# Questions Put to a Ferredoxin and Its Designed Binder

The target is a 2Fe-2S ferredoxin from Pirellulaceae.

Target sequence: MKDDAGARKSAAESPADRSGADRLAPLPKPDLKSARSRSKKLGLGPGQKVILMCMDRKTAKCASGKEMAAAWKHLKSRMKQWGLKSSKSNDSVRAMRVAVGCIGVCRGGPIMAVMPDGLWYGSCTPQVIDRILKEHVIDGRPVTSHLISPIDLA

Starting binder design: SSELLDLFYVLIESLGSEELAERIYRRAYEVIFGENSSREAFRELVRELRRMGFESAVALFYAMEMEKKRGIKVRIEED

In silico complex, binder last:
Amino acid sequence: MKDDAGARKSAAESPADRSGADRLAPLPKPDLKSARSRSKKLGLGPGQKVILMCMDRKTAKCASGKEMAAAWKHLKSRMKQWGLKSSKSNDSVRAMRVAVGCIGVCRGGPIMAVMPDGLWYGSCTPQVIDRILKEHVIDGRPVTSHLISPIDLA
Amino acid sequence: SSELLDLFYVLIESLGSEELAERIYRRAYEVIFGENSSREAFRELVRELRRMGFESAVALFYAMEMEKKRGIKVRIEED
Repeated sequence: MKDDAGARKSAAESPADRSGADRLAPLPKPDLKSARSRSKKLGLGPGQKVILMCMDRKTAKCASGKEMAAAWKHLKSRMKQWGLKSSKSNDSVRAMRVAVGCIGVCRGGPIMAVMPDGLWYGSCTPQVIDRILKEHVIDGRPVTSHLISPIDLA
Repeated sequence: SSELLDLFYVLIESLGSEELAERIYRRAYEVIFGENSSREAFRELVRELRRMGFESAVALFYAMEMEKKRGIKVRIEED
């Protein structure tokens, strides 16, 4: 139900001790202090890419745990080496790394996505990760040979 | 509210304004958690965010959809 459709039976609002009882549930109030601090630590800003990698080996077997760990370690190392994670890289493309649980694709891993583009990649070996980082993340051109379609997000 | 939702608000605020953050935050909440959410409503907000150049906000919006609609755990890791 859309909020606002909950009809103001407003008869109870003025004098009642339970003066919120008949109103639609309010929009959750964000914890702005904590969120601003976290955002600064993450280096969130305009134009930042977000790289998702499936790391939940307990839920699905899209690749061996060894393959997933190697891919994650390589991604982390290369992003640091190429200055993609630091906000101090103000003249270059920035990205952040996000681990996600099982996405329901149980083969063809390691699996990696680049957001906001919404493009998902399979068989993400260190060599493929390098291509994705250079060609897609930095240069804006997807690596079409490794694209998969595991999730309809948009 | 969740961490992803709070980060989304702060990001829109910093990229635009508090007024914009209030409007976009409400739309995003309704699209993700609302009873009448739809794929078209999701795509429409994605298009709007992209038109404004709010790339990381699009990413957080996708992450919220993954978490809520697909039950996928999402963790944003610092170094």

All structures and binding outcomes here come from computer prediction; nothing has been measured in the laboratory.

## Y9Q

Take the starting design as the first reference. What happens if Tyr9, in the binder's first helix, becomes glutamine?

The variant is expected to be a weaker binder, so the reference stays as it is. Tyr9 lies against the target's Pro30 and Leu32. Gln9 still touches Leu32 but no longer reaches Pro30, and the binder's Tyr25 loses its own contact with Pro30 as well. A few small contacts appear elsewhere, around the target's Asp31 and Pro46, without rescuing the prediction. A likely reason is that a polar side chain is a poorer partner than an aromatic ring for a proline and a leucine. This is a single substitution, so the drop belongs to position 9 alone.

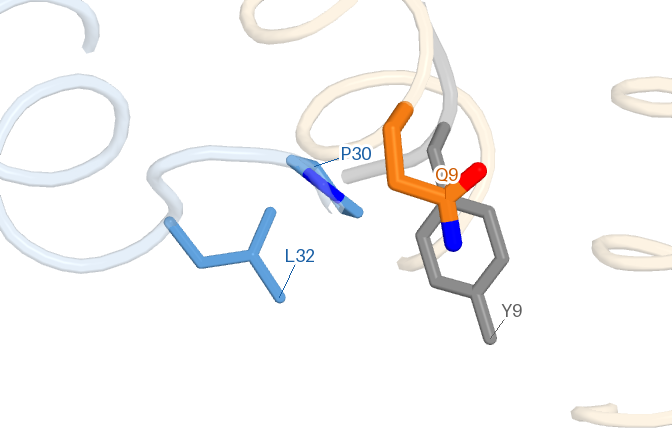
Y9Q with the target's Pro30 and Leu32: the old side chain is gray, the new one orange and the target's residues blue. Throughout, dashed lines are the polar contacts of just the one model drawn; the text follows the consensus of the predictions, so the two can differ.

## Y62Q and E77D

Now two substitutions together: Tyr62, in the fourth helix, becomes glutamine, and Glu77, in the loop near the chain's end, becomes aspartate. Does the pair help or hurt?

It is predicted to bind better, and it becomes the new reference. Tyr62 packs on the target's Met115, Leu153 and Ala154. Gln62 gives up those contacts, settles against Pro116 and hydrogen-bonds to that residue's backbone. At position 77, the salt bridge with the target's Arg97 survives the shorter side chain; packing on Trp72 is lost, while the binder's backbone gains a hydrogen bond with the backbone of Arg97.

Perhaps the new polar contacts repay the lost packing, since glutamine can hydrogen-bond to exposed backbone. The two substitutions arrive together, though, and neither can be given the credit.

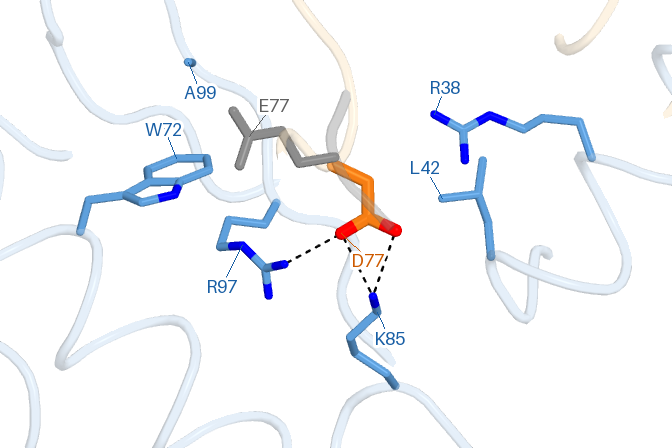
E77D beside the target's Arg38, Leu42, Trp72, Lys85, Arg97 and Ala99.

## E35Q

Glu35 sits in a loop of the binder. What happens if its charge is removed by changing it to glutamine?

Very little: predicted affinity is essentially unchanged, and the reference stands. Glu35 has no steady contact with the target to begin with, and Gln35 only grazes the target's Ser19. Gln62 picks up a contact with Met115 in the new model, again without a visible benefit. Where a side chain does almost nothing at the interface, swapping it would be expected to change little.

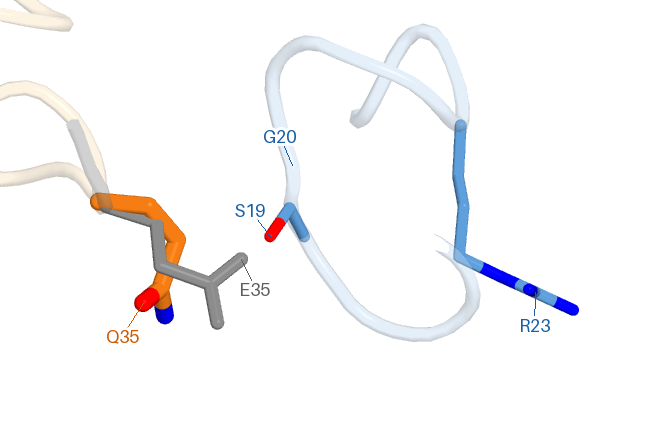
E35Q near the target's Ser19, Gly20 and Arg23.

## A59M and R70G

Both of these positions lie in the fourth helix. Ala59 becomes the much larger methionine, and Arg70 becomes glycine, which has no side chain at all. How does the helix fare?

The variant is predicted to bind worse, and it is set aside. Ala59 touches the target's Val50, Met115 and Pro116. Met59 reaches more widely, to Val50, Leu52, Val98 and Met115, but the binder shifts in its modelled pose. Meanwhile, Arg70's hydrogen bond to the backbone of Asp152 disappears, as do the bond from Ser56 to the backbone of Gly45 and the one from Arg50 to the backbone of Pro116.

More hydrophobic contact at one position does not guarantee a better prediction. The extra bulk may be what displaces the binder, but the loss of Arg70 is tangled up with it.

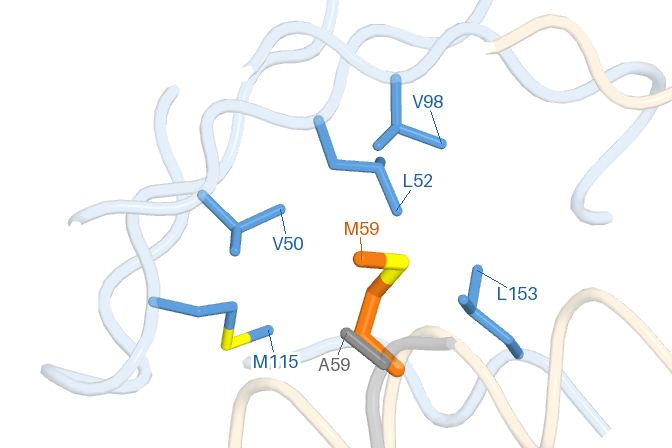
A59M with the target's Val50, Leu52, Val98, Met115 and Leu153, the earlier binder laid onto the new pose.

## E78R

Glu78 is next to last in the binder. What if its negative charge is reversed, to arginine?

Predicted affinity stays about level, so the reference is kept. In the reference model, Glu78 makes only slight contact with the target's Lys76 and Arg97. Arg78 lies against the target's Arg38, a residue of like charge, which ought to be unfavorable. That no penalty shows suggests that this end of the chain contributes little, or that the contact with Arg38 offsets the repulsion; the contacts cannot say which.

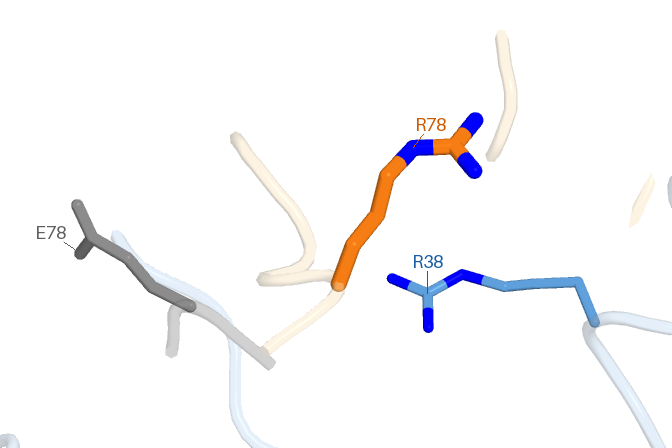
E78R and the target's Arg38, with the earlier binder laid onto the new pose.

## E3W and S56K

Here one substitution falls in the first helix, Glu3 to tryptophan, and the other in the fourth, Ser56 to lysine. Can the binder absorb both?

Apparently not: the variant is expected to be a much weaker binder, and the reference is unchanged. Glu3 forms a salt bridge with the target's Arg38. Trp3 still lies on Arg38, but the charge pairing has gone. Ser56 hydrogen-bonds to the backbone of Gly45 and touches Pro46 and Gln48; Lys56 abandons all three and rests on Val50 and Met96.

Two backbone hydrogen bonds near the binder's far end, from Ile76 to Arg38 and from Asp77 to Arg97, are also lost. One plausible contributor is the placing of a charged lysine against hydrophobic valine and methionine. How the damage divides between positions 3 and 56 remains unknown.

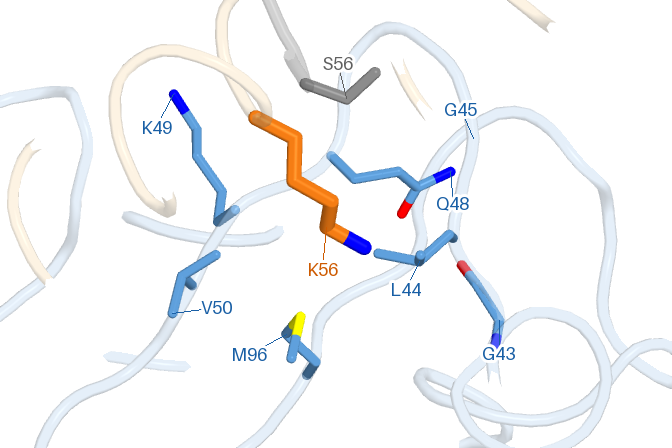
S56K with the target's Gly43, Leu44, Gly45, Gln48, Lys49, Val50 and Met96.

## V58W and Q62V

Suppose the fourth helix is made more hydrophobic, with Val58 becoming tryptophan and Gln62 becoming valine. Is greasier better?

Not by this prediction, which has the variant binding worse; the reference remains. Trp58 keeps Val58's contact with the target's Pro116 and adds Met115. Val62, however, loses Gln62's contact and hydrogen bond with Pro116, touching Leu153 instead. Arg50 and Ser56 also lose their hydrogen bonds to the target's backbone, at Pro116 and Gly45.

Valine's side chain cannot hydrogen-bond, which may account for part of the decline. The tryptophan's share cannot be separated out.

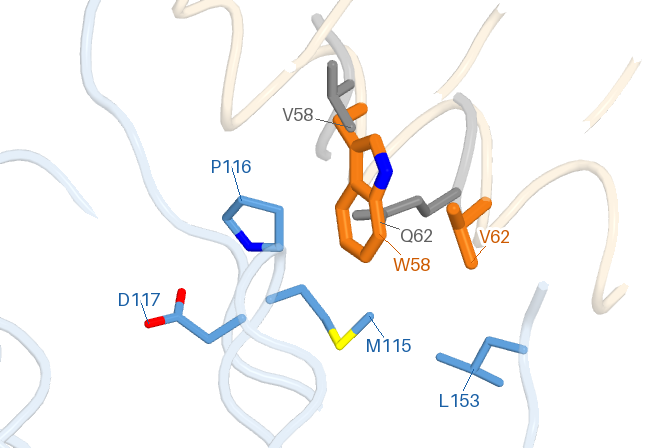
V58W and Q62V around the target's Met115, Pro116, Asp117 and Leu153.

## L11T and K73V

Leu11 belongs to the first helix, Lys73 to the loop just before the binder's strand. What follows when they become threonine and valine?

Predicted affinity barely moves, and the reference holds its place. Leu11 packs on the target's Leu44 and Gly45, whereas Thr11 only brushes Leu44. At position 73, the hydrogen bond between the binder's backbone and that of Gly101 is the same with valine as with lysine.

Some compensation is visible: Arg50 now hydrogen-bonds to the backbone of Ala154, and Glu55 forms a salt bridge with the target's Lys49. These gains may balance the thinner packing at position 11, though the model does not prove it.

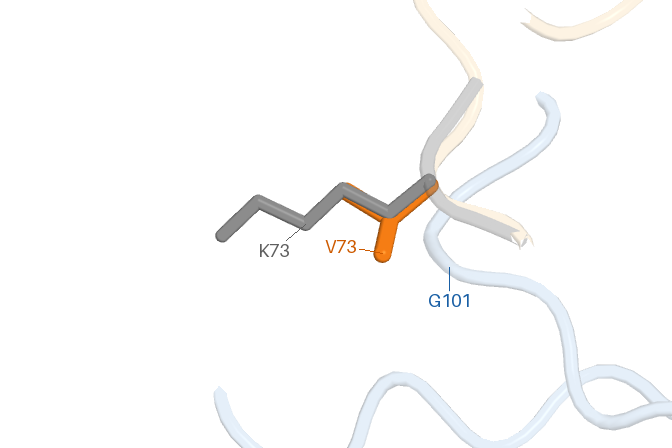
K73V beside the target's Gly101.

## A59S

Position 59 comes up again, this time alone. What does a small polar residue, serine, do in place of alanine?

The variant is predicted to bind better, and it becomes the reference. Ser59 keeps Ala59's contacts with the target's Val50 and Met115, gives up Pro116, and adds a hydrogen bond from its side chain to the backbone of Met115. Nearby, Gln62 gains a contact with Met115 and a hydrogen bond to the backbone of Leu153, and Arg50 gains one to the backbone of Ala154.

Serine is nearly as small as alanine but can hydrogen-bond, which probably explains the gain. Because nothing else is changed, the predicted improvement can be assigned to this substitution.

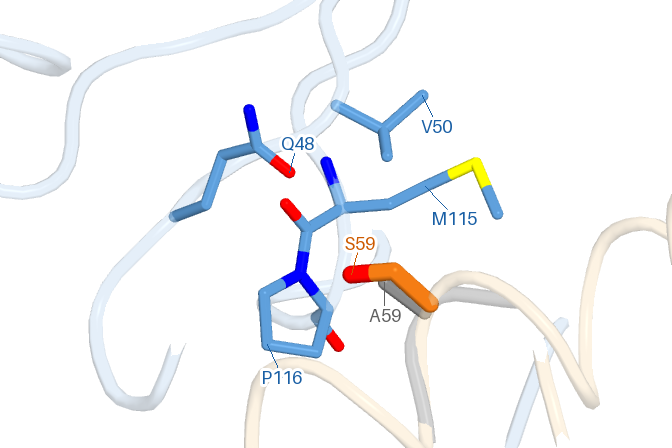
A59S with the target's Gln48, Val50, Met115 and Pro116.

## E30Y and E78I

Two glutamates are replaced by hydrophobic residues: Glu30, in the second helix, by tyrosine, and Glu78, near the chain's end, by isoleucine. Do the new side chains pay their way?

The prediction shows no clear change, so the reference is retained. Glu30 has no steady contact with the target, while Tyr30 finds Ala21 and Leu24. Glu78 has a salt bridge with the target's Arg38 in this reference; Ile78 trades it for packing on Arg38, Lys41 and Leu42.

So there is new contact at both positions and one lost charge pair, with no net effect. The gains and the loss may cancel, but the pair cannot show that directly.

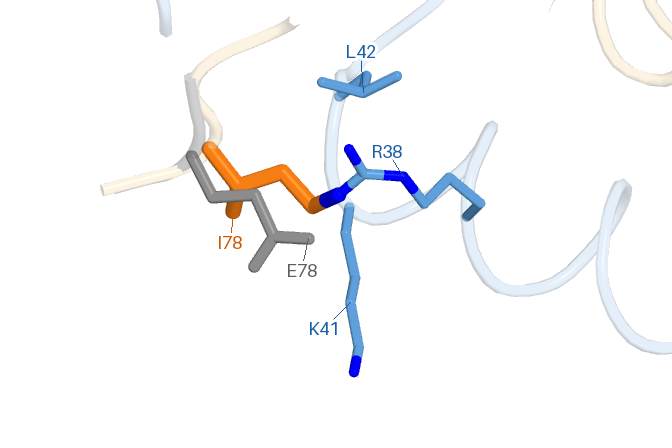
E78I next to the target's Arg38, Lys41 and Leu42.

## L11A and R70Y

Leu11 is now cut back to alanine, and Arg70, in the fourth helix, becomes tyrosine. How much depends on these two?

A great deal, it seems: predicted affinity falls sharply, and the variant is not carried forward. Ala11 makes no steady contact, so the packing on the target's Leu44 and Gly45 is gone. Arg70 packs on Ile151 and hydrogen-bonds to the backbone of Asp152; Tyr70 turns up against Ile103 instead. The binder's Arg39 and Arg43 also lose polar links to Asp152, a hydrogen bond to its backbone and a salt bridge respectively.

The loss of positive charge and hydrogen bonding around Asp152 is a reasonable suspect. Still, the shortened Leu11 may matter just as much.

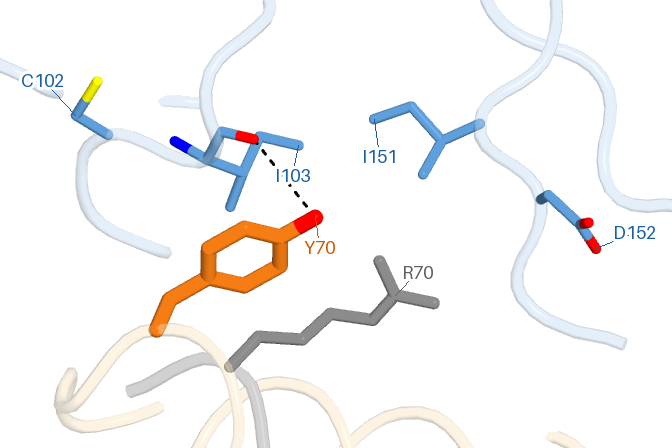
R70Y with the target's Cys102, Ile103, Ile151 and Asp152.

## M66L and K73P

In this pair, Met66 in the fourth helix becomes leucine, and Lys73 in the loop becomes proline. Is either change large enough to notice?

Together they are: the variant is expected to be a stronger binder, and it becomes the reference. Met66 packs on the target's Leu52, Trp120 and Leu153. Leu66 keeps Trp120 and Leu153 and exchanges Leu52 for Ile151. Pro73 preserves the backbone hydrogen bond with Gly101. One contact is lost, Arg70's hydrogen bond to the backbone of Asp152.

Leucine suits this hydrophobic patch, but so does methionine, and the contacts do not really explain the predicted improvement. Proline's rigidity could steady the loop, which is only a guess. The credit stays shared.

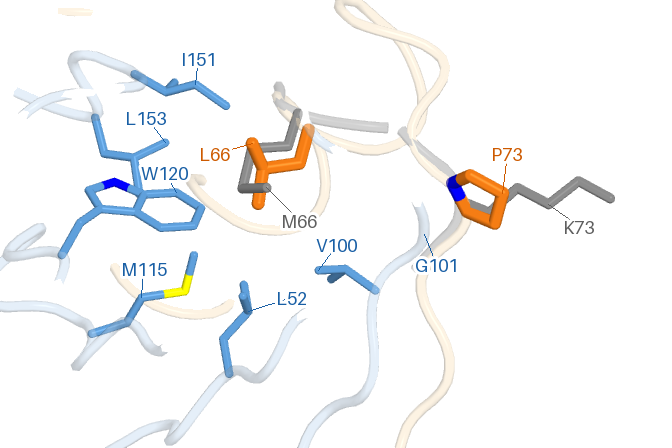
M66L and K73P among the target's Leu52, Val100, Gly101, Met115, Trp120, Ile151 and Leu153.

## S59I and R75L

What if Ser59 gives way to bulky isoleucine, while Arg75, in the binder's strand, becomes leucine?

The variant is predicted to bind worse, leaving the reference in place. Ile59 gathers hydrophobic contacts with the target's Leu52, Met115, Trp120 and Leu153, but loses Val50 and the hydrogen bond to the backbone of Met115. Leu75 keeps the backbone hydrogen bond with Ala99. Farther off, Arg39 and Arg43 each lose a link to Asp152, one a hydrogen bond and the other a salt bridge.

Isoleucine cannot replace serine's hydrogen bond, a probable part of the cost. The removal of Arg75's charge may contribute too.

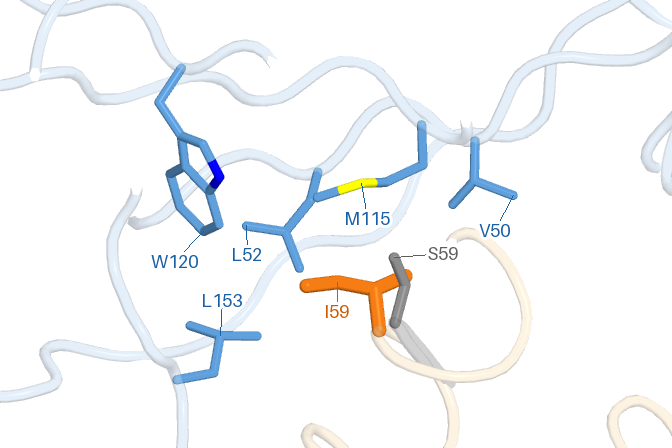
S59I with the target's Val50, Leu52, Met115, Trp120 and Leu153, the earlier binder laid onto the new pose.

## E35P and E78D

Loop position 35 now receives a proline, and Glu78 is shortened to aspartate. Does the binder notice?

Hardly: predicted affinity is about the same, and the reference continues. Neither Glu35 nor Pro35 has a steady contact with the target. Asp78 keeps both the packing on the target's Arg38 and the salt bridge with it, as expected when the negative charge is retained.

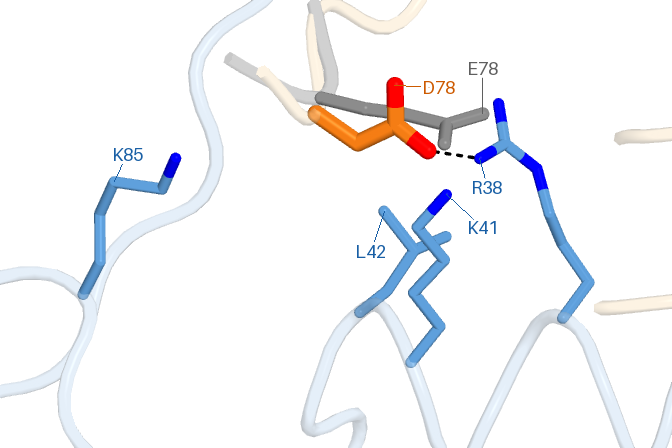
E78D near the target's Arg38, Lys41, Leu42 and Lys85.

## R39E and I76V

Arg39, in the third helix, is reversed in charge to glutamate, and Ile76, in the strand, is trimmed to valine. What is the result?

Predicted affinity decreases, and the variant is dropped. Arg39 forms a salt bridge with the target's Asp152 and hydrogen-bonds to its backbone. Glu39 keeps no steady contact, as one would expect of a negative side chain near a negative aspartate. Val76 retains Ile76's contacts with Leu42 and Met96.

The contacts therefore point toward position 39 as the likelier source of the trouble, although the two substitutions are not tested apart.

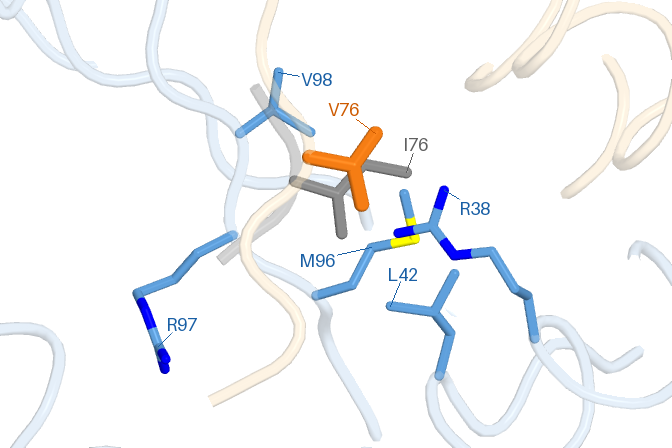
I76V with the target's Arg38, Leu42, Met96, Arg97 and Val98.

## A63S and P73W

Could the fourth helix take a serine at Ala63 while the loop takes a large tryptophan at Pro73?

It could, with predicted affinity staying much as it was; the reference is not replaced. Ala63 barely meets the target's Met115, and Ser63 makes only faint contact with Val50, Leu52 and Met115. Trp73 spreads over Met55, Ala99, Val100 and Gly101, and the backbone hydrogen bond with Gly101 persists.

All that added aromatic surface brings no predicted gain, and the contacts do not say why.

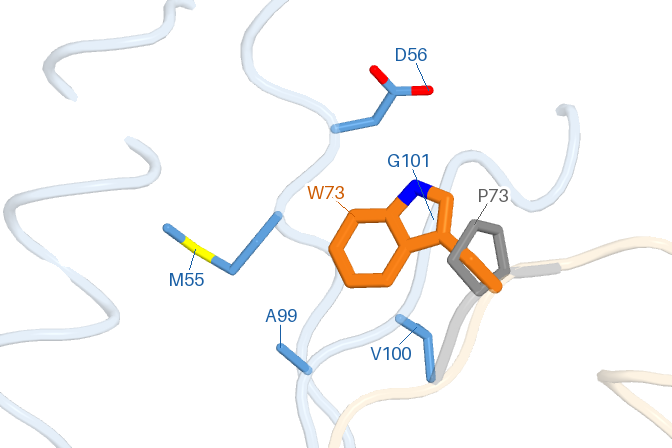
P73W against the target's Met55, Asp56, Ala99, Val100 and Gly101.

## V46L and R75K

These substitutions look conservative: Val46, in the third helix, to leucine, and Arg75, in the strand, to lysine. Are they harmless?

The model says otherwise, as the variant is predicted to bind worse and the reference stays put. Val46 packs on the target's Ala154; Leu46, though larger, has no steady contact. Lys75 keeps both the positive charge and the backbone hydrogen bond with Ala99. Arg70 even regains its hydrogen bond to the backbone of Asp152.

The lost contact at position 46 may be involved, perhaps because the longer side chain fits less well there. A contribution from position 75 cannot be excluded.

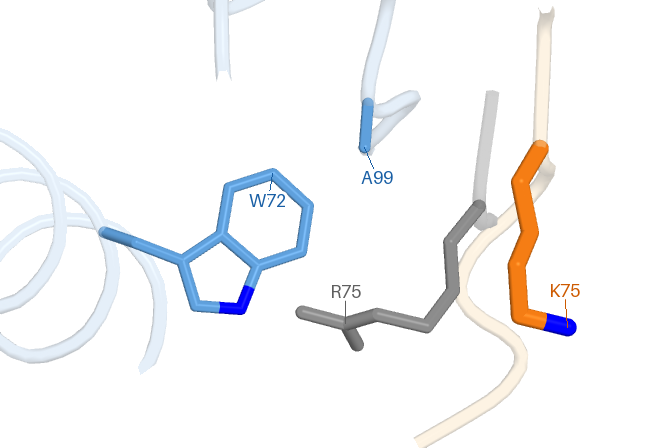
R75K with the target's Trp72 and Ala99.

## E13G and R50M

Glu13 in the first helix becomes glycine, and Arg50 in the third becomes methionine. How does the binder manage without these two charges?

The variant is expected to be a weaker binder, and the reference is unchanged. Glu13's salt bridge with the target's Arg36 vanishes. So do Arg50's hydrogen bonds to the backbone of Pro116 and Ala154, since Met50 makes no steady contact. Gln62 loses its bond to the backbone of Leu153, and Leu66 loses Trp120 and Ile151.

Neither glycine nor methionine can replace the charged side chain it displaces, a simple and probable reason. Which loss weighs more is not settled.

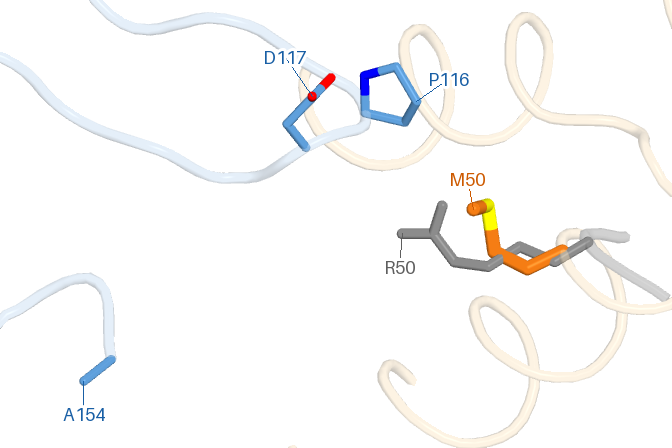
R50M beside the target's Pro116, Asp117 and Ala154.

## F42L and Q62F

What if an aromatic ring leaves one position and arrives at another, with Phe42 in the third helix becoming leucine and Gln62 in the fourth becoming phenylalanine?

This variant is predicted to bind worse, so the reference survives. Phe42 packs on the target's Leu153 and Ala154, while Leu42 makes no steady contact. Phe62 touches the same three residues as Gln62, namely Met115, Pro116 and Leu153, but its predecessor's hydrogen bonds to the backbone of Pro116 and Leu153 are gone. Val46 and Leu66 lose contacts as well, with Ala154 and Trp120.

Phenylalanine's side chain has no polar group to replace those bonds, which may explain part of the result; the loss at position 42 may explain the rest.

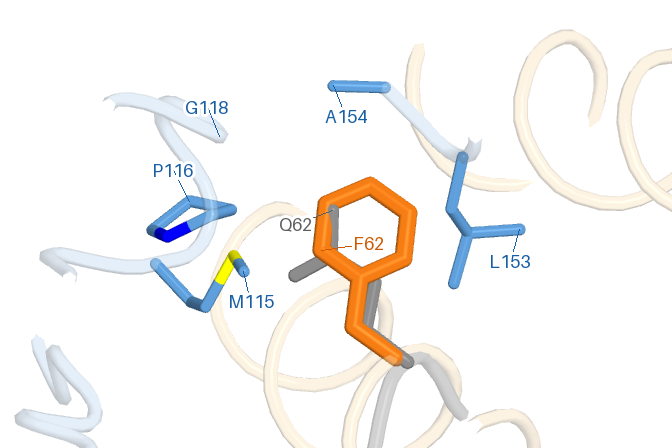
Q62F with the target's Met115, Pro116, Gly118, Leu153 and Ala154.

## The Design That Remains

The overall best is the starting design carrying Y62Q, E77D, A59S, M66L and K73P. It is predicted to bind far better than the design it came from.

Final design: SSELLDLFYVLIESLGSEELAERIYRRAYEVIFGENSSREAFRELVRELRRMGFESAVSLFQAMELEKKRGIPVRIDED

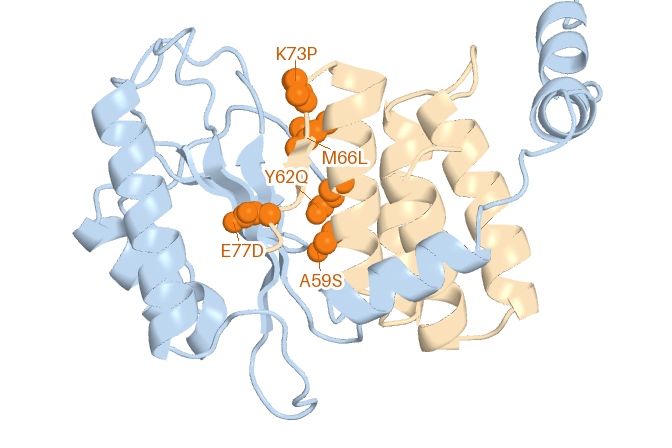
The whole final complex, with the target pale blue, the binder pale orange and the side chains that differ from the start shown as orange spheres.

## What This Target Wants from a Binder

Where should a designer spend effort? In the first helix, the predictions favor aromatic tyrosine over polar glutamine at position 9, against Pro30 and Leu32; the single substitution there isolates the effect. Leu11 is less certain: threonine is tolerated in one pair, while alanine appears in a much weaker one, as predicted. Acidic residues at 3 and 13 suit the target's Arg38 and Arg36, though each was changed only alongside another residue.

In the fourth helix, the predictions favor small and polar over large and greasy at position 59. Serine improves on alanine by itself, while methionine and isoleucine both appear in pairs predicted to be weaker. Glutamine at 62 follows a similar pattern, reaching the target's backbone where valine and phenylalanine cannot, but always in company with another change. Leucine at 66 suits the hydrophobic patch of Trp120, Ile151 and Leu153, with its credit shared with proline at 73.

In the third helix, the predictions favor keeping Arg39 for Asp152, Arg50 for the backbone of Pro116 and Ala154, and Phe42 and Val46 for the hydrophobic end of the target. Each of these rests on a paired variant, so the advice is provisional.

Where is there freedom? Positions 35 and 78 accept every residue tried with little predicted change, and position 73 keeps its backbone hydrogen bond whatever its side chain.

What should be avoided? The predictions caution against trading a hydrogen bond to the target's backbone for extra hydrophobic bulk, against removing charges that pair with the target's (position 78 being a tolerant exception), and against assuming that more contact means a better predicted affinity.